Side-chain choices in a nanobody against a FeoA-like protein

A protein surface built from strands and loops poses a mixed chemical problem: its nonpolar side chains favor burial, while its charges and exposed backbone groups need new partners if water is taken from them. The surface considered here belongs to a ferrous iron transporter FeoA-like domain-containing protein from Chromatiaceae, and the binder is a nanobody. All structures and changes in binding are computed, not measured.

The target sequence is: MDQRVSTSLTLAQLPVGACAVVTRIVGGHELHRKLRGLGIRLGTELRVEHRRGSGLVVSAGNTRIALGGGIVEKLTVSRLDQPS

The starting nanobody is: QVQLVESGGGVVQPGRSLRLSCAASGSISSLAPMGWYRQAPGKQRELVASILTGGGITNYADSVKGRFTISRDNSKNTMYLQMNSLKPEDTAVYYCYAKSLVRVSPTRIELYQYWGQGTQVTVSS

Here is the predicted structure of the unmutated complex.
């Protein structure tokens, strides 16, 4: 079986327990700066810990991060814990 | 290109142990996500275990929790699956997989996924 590009999703679409990597951030400079301050950038690996209203609590390394509903829809991710 | 070389499969009696290895070579980061899937005859391929972030985050299928342990030796770029207390239900072809993260532009990363050839594990009395 040869290499394949994994399916892209928004972070909002992930179930609790899923692990993924941030592949794109859809937004302007202000959003990128805010996320960088939270420790989230292209290539950041996240685990979805639980839902919190319309948003999510994720972990990145040893840090838990609460993300609002508007933000979780702007993060494009690819799953790491499943093929494709 | 990434190459995955699997070893350690075989035929064992129930209750015994096996250790699978998957050596990764080529253009793949030592921090690349890796894992194991298995496929039994007549069934869909299912996740067994995965290991992320250079060995910091592990995931297991419920059917193997407490019996199987995934680990990684980054100095050898090799992943292991220690399979204890094997049962006939564990009989399957076990496939190693790995993901490679490639920055394709300043604003986008793409993932490429690679599979090994598979190794047969047979648990029978």
């Amino acid at each position: 079986m040869d290499q394949r590009v994994s399916t892209s999703l928004t972070l909002a679409q992930l179930p609790v327990g899923a692990c993924a990597v941030v592949t794109r951030i859809v937004g302007g400079h202000e959003l990128h700066r805010k996320l960088r301050g939270l420790g989230i950038r292209l290539g950041t690996e996240l685990r979805v810990e639980h839902r919190r209203g319309s948003g999510l609590v994720v972990s990145a390394g040893n840090t838990r991060i609460a993300l609002g509903g508007g933000i979780v829809e702007k993060l494009t991710v690819s799953r790491l814990d499943q093929p494709s | 290109q990434v190459q995955l070389v699997e070893s350690g499969g075989g035929v064992v009696q129930p209750g015994r142990s096996l250790r699978l290895s998957c050596a990764a070579s080529g253009s793949i980061s030592s921090l690349a996500p890796m894992g194991w899937y298995r496929q039994a005859p007549g069934k869909q391929r299912e996740l067994v275990a995965s290991i992320l972030t250079g060995g910091g985050i592990t995931n297991y299928a419920d059917s193997v929790k407490g019996r199987f342990t995934i680990s990684r030796d980054n100095s050898k770029n090799t992943m292991y699956l220690q399979m204890n207390s094997l049962k006939p239900e564990d009989t399957a072809v076990y496939y190693c997989y790995a993901k490679s993260l490639v920055r394709v532009s300043p604003t986008r990363i793409e993932l490429y996924q690679y599979w090994g050839q598979g190794t047969q594990v047979t648990v029978s009395s």

Numbering is sequential along each chain and follows no antibody scheme. Residues belong to the nanobody unless marked as the target's. Each mutant is made from, and compared with, the running best, initially the starting nanobody.

The first mutant changes I to Y at position 57 in CDR2 and T to M at position 107 in CDR3. I57 grazes target C19 and R47, and T107 grazes target T23, R24 and L42. Predicted affinity is about the same, and neither mutation is kept. Y57 rests against target R47 and M107 reaches target H32, apparently for little net gain.

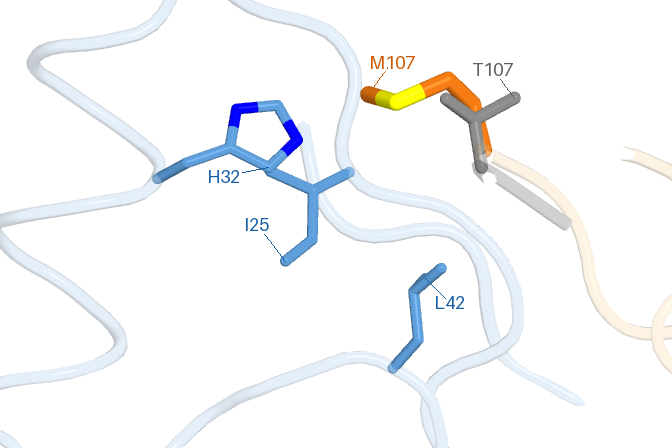
T to M at position 107, with the old side chain gray, the new one orange, and target I25, H32 and L42 blue. Each close-up shows one of several predicted models, with close polar atoms joined by dashes; a bond that most other predictions lack is treated as absent in the text.

The second mutant changes the lightly engaged T to G at position 107, and Y to F at position 114 in CDR3, where tyrosine hydrogen-bonds to target Q3. No real effect on binding is expected, and the running best stands. F114 lacks the hydroxyl and lies against target M1 instead, while G107 remains peripheral.

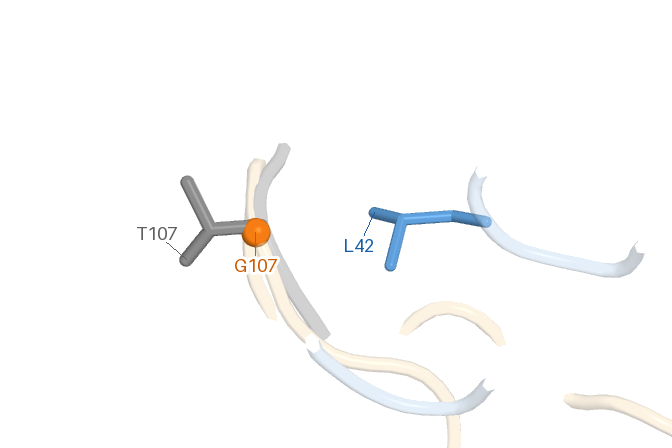
T to G at position 107, beside target L42.

The third mutant changes Y to V at position 112 and Q to T at position 113, both in CDR3. Y112 leans on target Q3; Q113 pairs its backbone with target Q3 and R4 and reaches target P83 and S84. The modelled interface is comparable, so both are set aside. V112 still meets target Q3, whereas T113 keeps only the backbone bond to target R4.

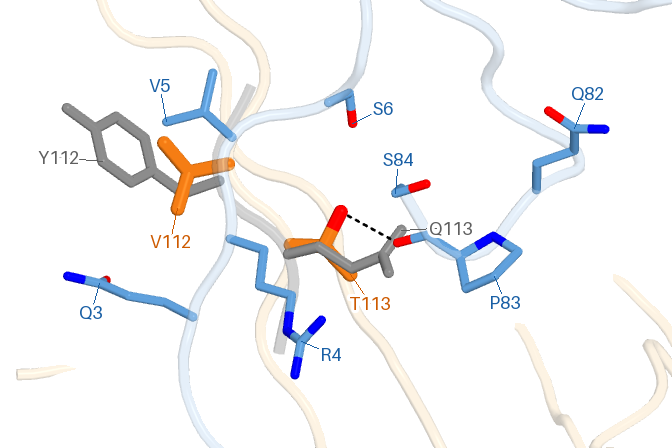
Y to V at position 112 and Q to T at position 113, with target Q3, R4, P83 and S84.

Next comes G to S at position 55, a CDR2 site with no stable target contact. The mutation is expected to enhance affinity and enters the running best. S55 only brushes target E45, and T53 loses its hydrogen bond to that glutamate, so the contacts do not explain the gain. Serine may restrain a flexible loop.

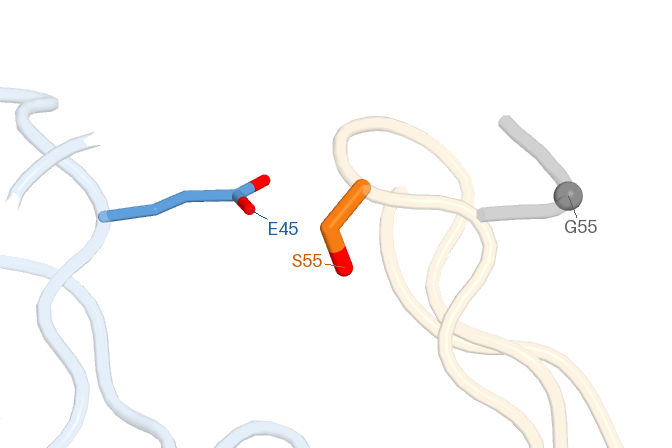
G to S at position 55 near target E45, with the old binder laid onto the new pose.

The fifth mutant changes I to L at position 109 in CDR3, where isoleucine pairs its backbone with target T23 and nestles against target T23 and L42. Predicted binding holds level, and isoleucine stays. Leucine makes the same contacts, as suits a similarly nonpolar isomer.

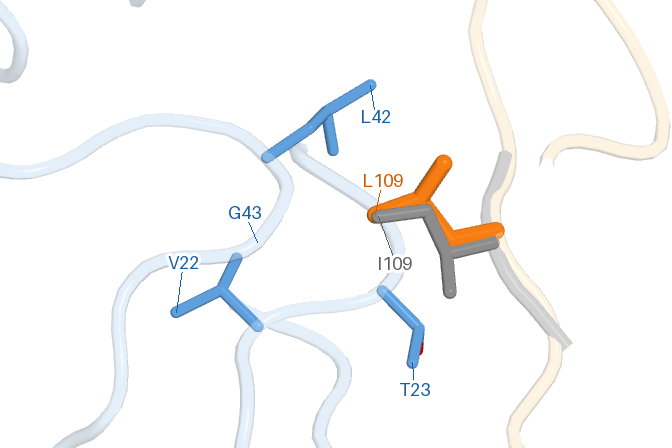
I to L at position 109, with target T23 and L42.

The sixth mutant combines P to A at position 33 in CDR1 with I to R at position 57. P33 contacts target L80, and I57 now rests on target R47. The modelled interface improves, and both are carried forward. Each new residue keeps its predecessor's partner, although R57 brings two positive charges together. S50 gains a hydrogen bond to the backbone of target D81, and L111 settles against target S6 and L80. The binder may sit more snugly, but neither mutation can be credited alone.

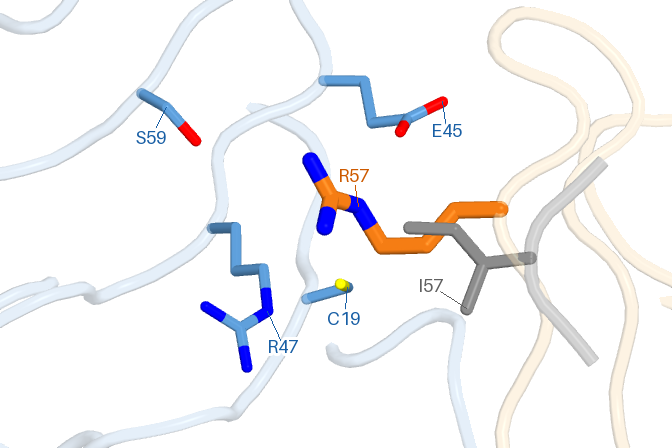
I to R at position 57, with target C19, E45, R47 and S59.

The seventh mutant changes L to R at position 52 in CDR2 and Y to Q at position 112. L52 covers target C19, E45 and L80, while Y112 meets target Q3 and V5. The pair is expected to hurt and is dropped. R52 forms a salt bridge with target E45, but both it and A33 lose target L80, and Q112 retains only target Q3. An exposed ion pair may not repay the lost nonpolar contact.

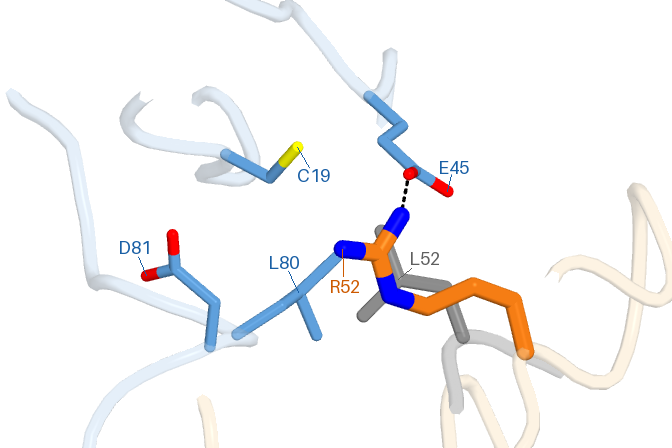
L to R at position 52, with target C19, E45 and L80.

Y to V at position 112 now appears alone, replacing the ring that lies against target Q3 and V5. It is expected to help and joins the running best. V112 keeps only target Q3, while R108 gains contact with target R24. A compact, β-branched residue may suit this extended stretch of CDR3. In the third mutant, the accompanying mutation or the different background may have masked the benefit.

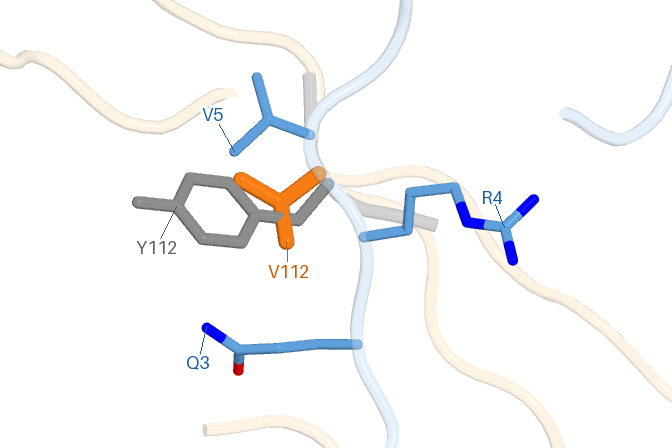
Y to V at position 112, with target Q3, R4 and V5.

The ninth mutant changes G to S at position 54, where CDR2 skims target E45, and I to V at position 109, against target T23 and L42. Expected affinity is essentially unchanged, and neither is retained. S54 makes fuller contact with target E45, and the smaller V109 preserves the isoleucine's contacts.

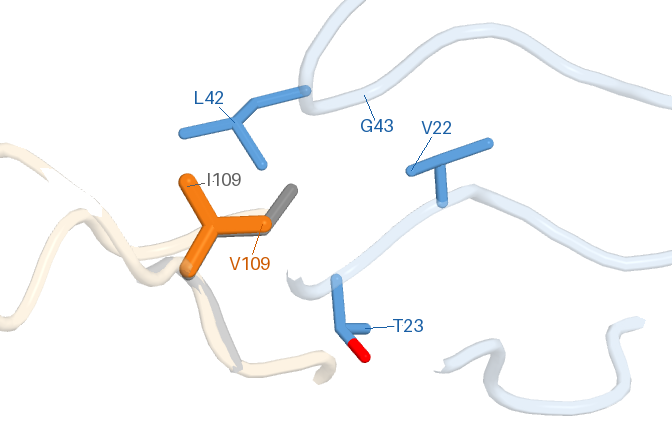
I to V at position 109, with target T23 and L42.

The tenth mutant changes A to Y at position 32 in CDR1 and R to G at position 103 in CDR3. The old residues lightly touch target L80 and L42, respectively. The modelled interface deteriorates, and both are discarded. Y32 lies across target V21 and L80, but G103 has no lasting partner, L101 loses target V21 and L111 loses packing against target S6. The ring may displace CDR3, or glycine may loosen it.

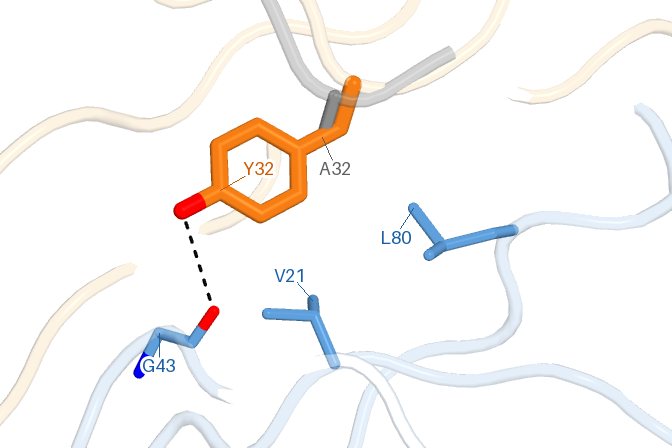
A to Y at position 32, with target V21, G43 and L80.

The next mutant changes G to L at position 54, near target E45, and K to R at position 99 in CDR3. K99 hydrogen-bonds to the backbone of target R79 and Q82 and touches target P83. The combination is expected to reduce affinity and is not kept. L54 scarcely engages the target. R99 adds a bond to the backbone of target L80, but L47 loses target P83 and Q113 loses its bond to target S84, suggesting that added bulk disturbs the fit around the target's tail.

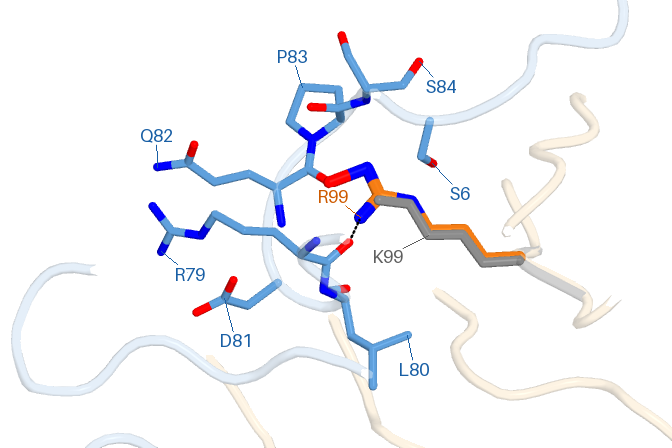
K to R at position 99, with target R79, L80, Q82 and P83.

S to A at position 100 alters a CDR3 residue with no consistent partner. It is expected to be neutral, and serine stays. Alanine likewise remains clear of the target, which probably explains the indifference.

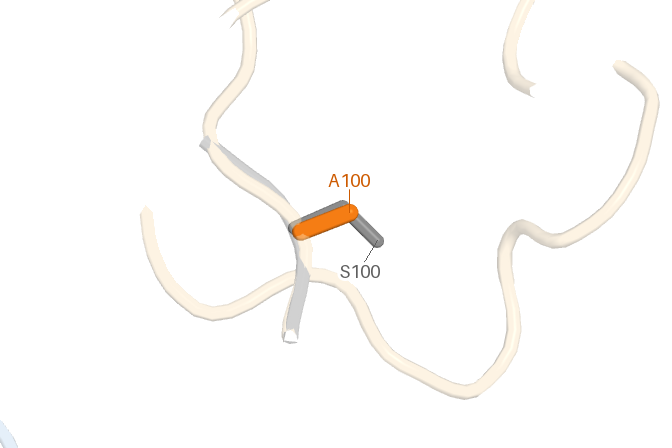
S to A at position 100, with no target residue close enough to draw.

The thirteenth mutant changes G to A at position 54, at the edge of target E45, and I to L at position 109, on target T23 and L42. The pair is expected to enhance affinity and gives the new running best. A54 rests on target E45 and hydrogen-bonds to it through its own backbone, while L109 keeps the existing contacts. Elsewhere, K99 gains target L80 and L101 gains target G43. Because leucine alone is neutral in an earlier background, alanine is the likelier contributor, perhaps by steadying the loop with minimal bulk.

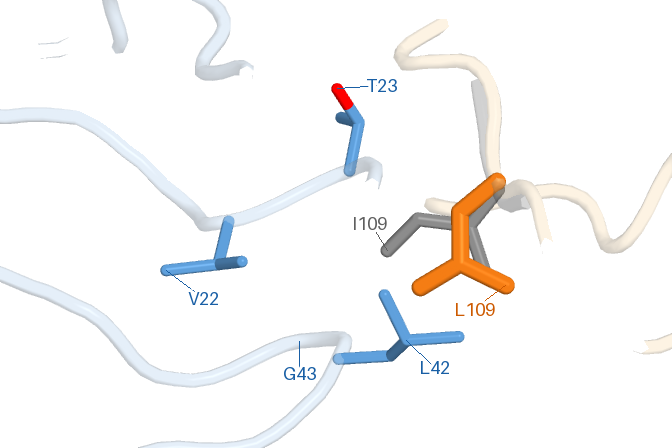
I to L at position 109, with target V22, T23, L42 and G43.

T to F at position 107 revisits the threonine that skirts target T23, R24 and L42. The modelled interface neither improves nor deteriorates, and threonine remains. The ring is just as loosely engaged, consistent with a position on the rim.

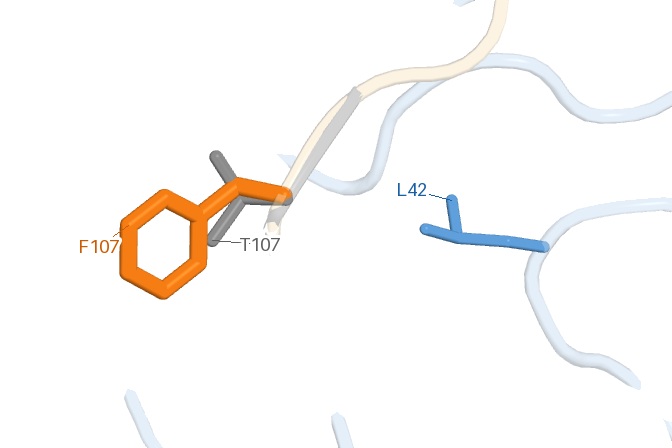
T to F at position 107, beside target L42.

The fifteenth mutant changes A to S at position 33, against target L80, and L to R at position 109, against target T23 and L42. Predicted affinity is similar, and neither is adopted. S33 adds a hydrogen bond to the backbone of target L80, possibly offset by A54 losing its bond to target E45. R109 keeps the leucine's contacts, presumably packing through its aliphatic stem.

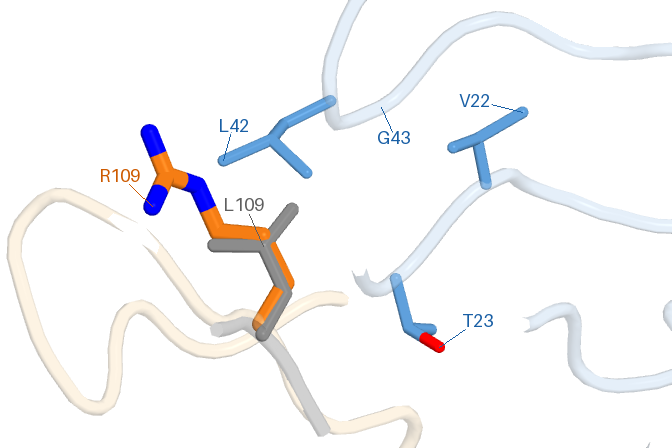
L to R at position 109, with target T23 and L42.

T to K at position 53 replaces a CDR2 residue now only just in reach of target E45. It is expected neither to help nor to hurt, and is left out. Despite its complementary charge, lysine forms no salt bridge.

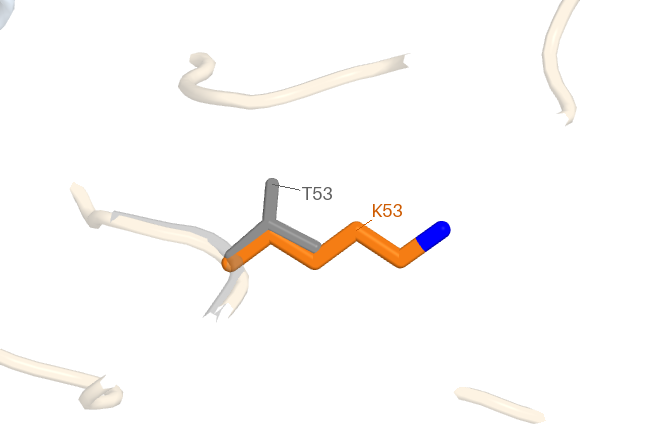
T to K at position 53, with no target residue near enough to show.

L to N at position 52 replaces the leucine spanning target C19, E45 and L80. Modelled binding is much the same, and leucine stays. N52 loses target C19 but hydrogen-bonds to target E45 as A54 gives up its own bond, a seemingly even trade. Unlike arginine, it keeps target L80.

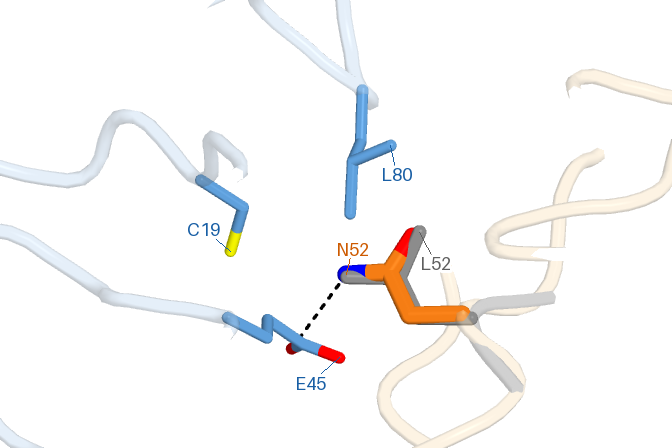
L to N at position 52, with target C19, E45 and L80.

Another mutant changes E to W at position 110 and L to H at position 111 in CDR3. E110 leans on target V5; L111 pairs its backbone with target S6 and sits among target S6, V21, S78 and L80. The modelled interface deteriorates sharply, and both are rejected. W110 makes only glancing contact, and H111 retains just target S78, to which it hydrogen-bonds. Losing both backbone pairing and nonpolar burial at position 111 is a plausible cause, though the mutations are not separated.

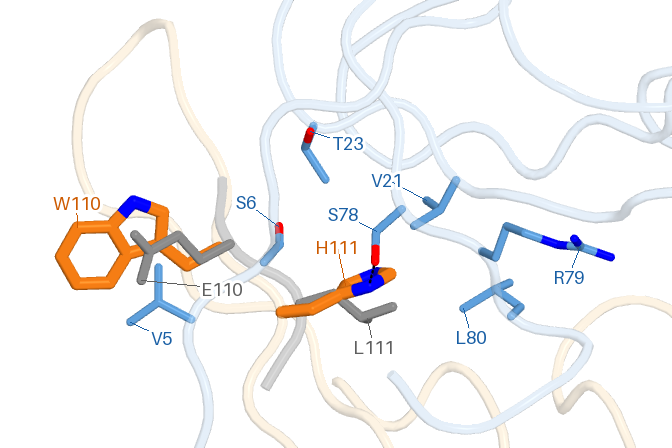
E to W at position 110 and L to H at position 111, with target V5, S6, V21, S78 and L80.

T to I at position 53 again alters the threonine on the fringe of target E45. No appreciable change in affinity is expected, and the running best stands. Isoleucine, like lysine, appears too far out to matter.

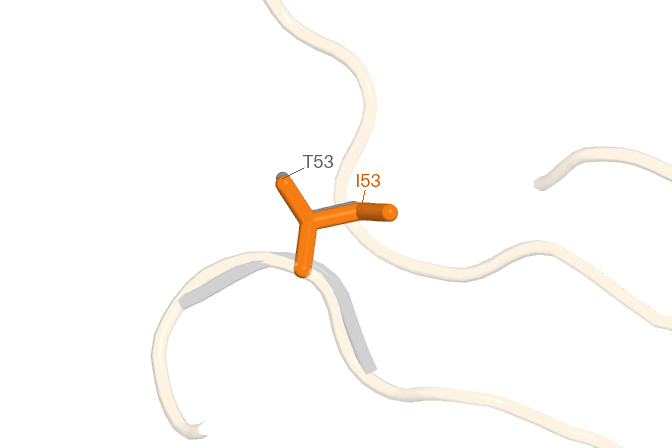
T to I at position 53, with no target residue within drawing range.

The best design overall is the thirteenth mutant, which is predicted to bind far better than the start. It carries A33, A54, S55, R57, L109 and V112, and its interface is modelled with confidence.

Its sequence is: QVQLVESGGGVVQPGRSLRLSCAASGSISSLAAMGWYRQAPGKQRELVASILTASGRTNYADSVKGRFTISRDNSKNTMYLQMNSLKPEDTAVYYCYAKSLVRVSPTRLELVQYWGQGTQVTVSS

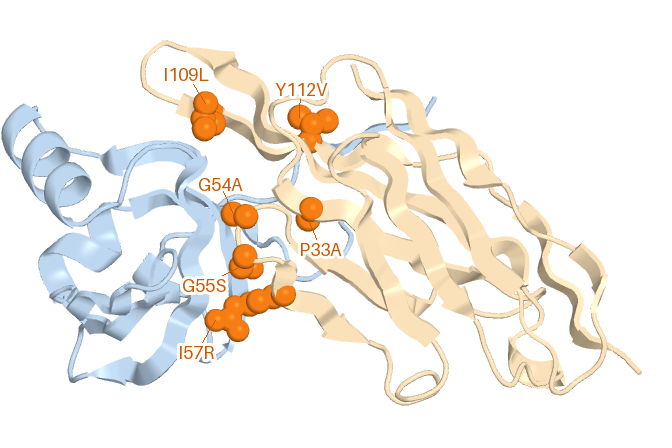
The whole final complex, with the target pale blue, the binder pale orange and the side chains that differ from the start as orange spheres.

The predictions favor an extended CDR3 whose backbone pairs with target T23, S6 and R4 through positions 109, 111 and 113. Along it, they favor leucine at 111 against target V21 and L80, and compact valine at 112, while 109 accepts several side chains with an aliphatic portion. Lysine at 99 suits the backbone of the target's tail. Small residues at 54 and 55 suit target E45, to which both hydrogen-bond in the final model, and positions 33 and 52 are best kept in contact with target L80. Arginine at 57 is supported only together with alanine at 33, and positions 53, 100 and 107 are tolerant but offer little.

The changes to avoid are known only from paired mutations: tryptophan at 110 with histidine at 111 above all, then arginine at 52 with glutamine at 112, tyrosine at 32 with glycine at 103, and leucine at 54 with arginine at 99. In each of these models, a new contact comes at the expense of established ones.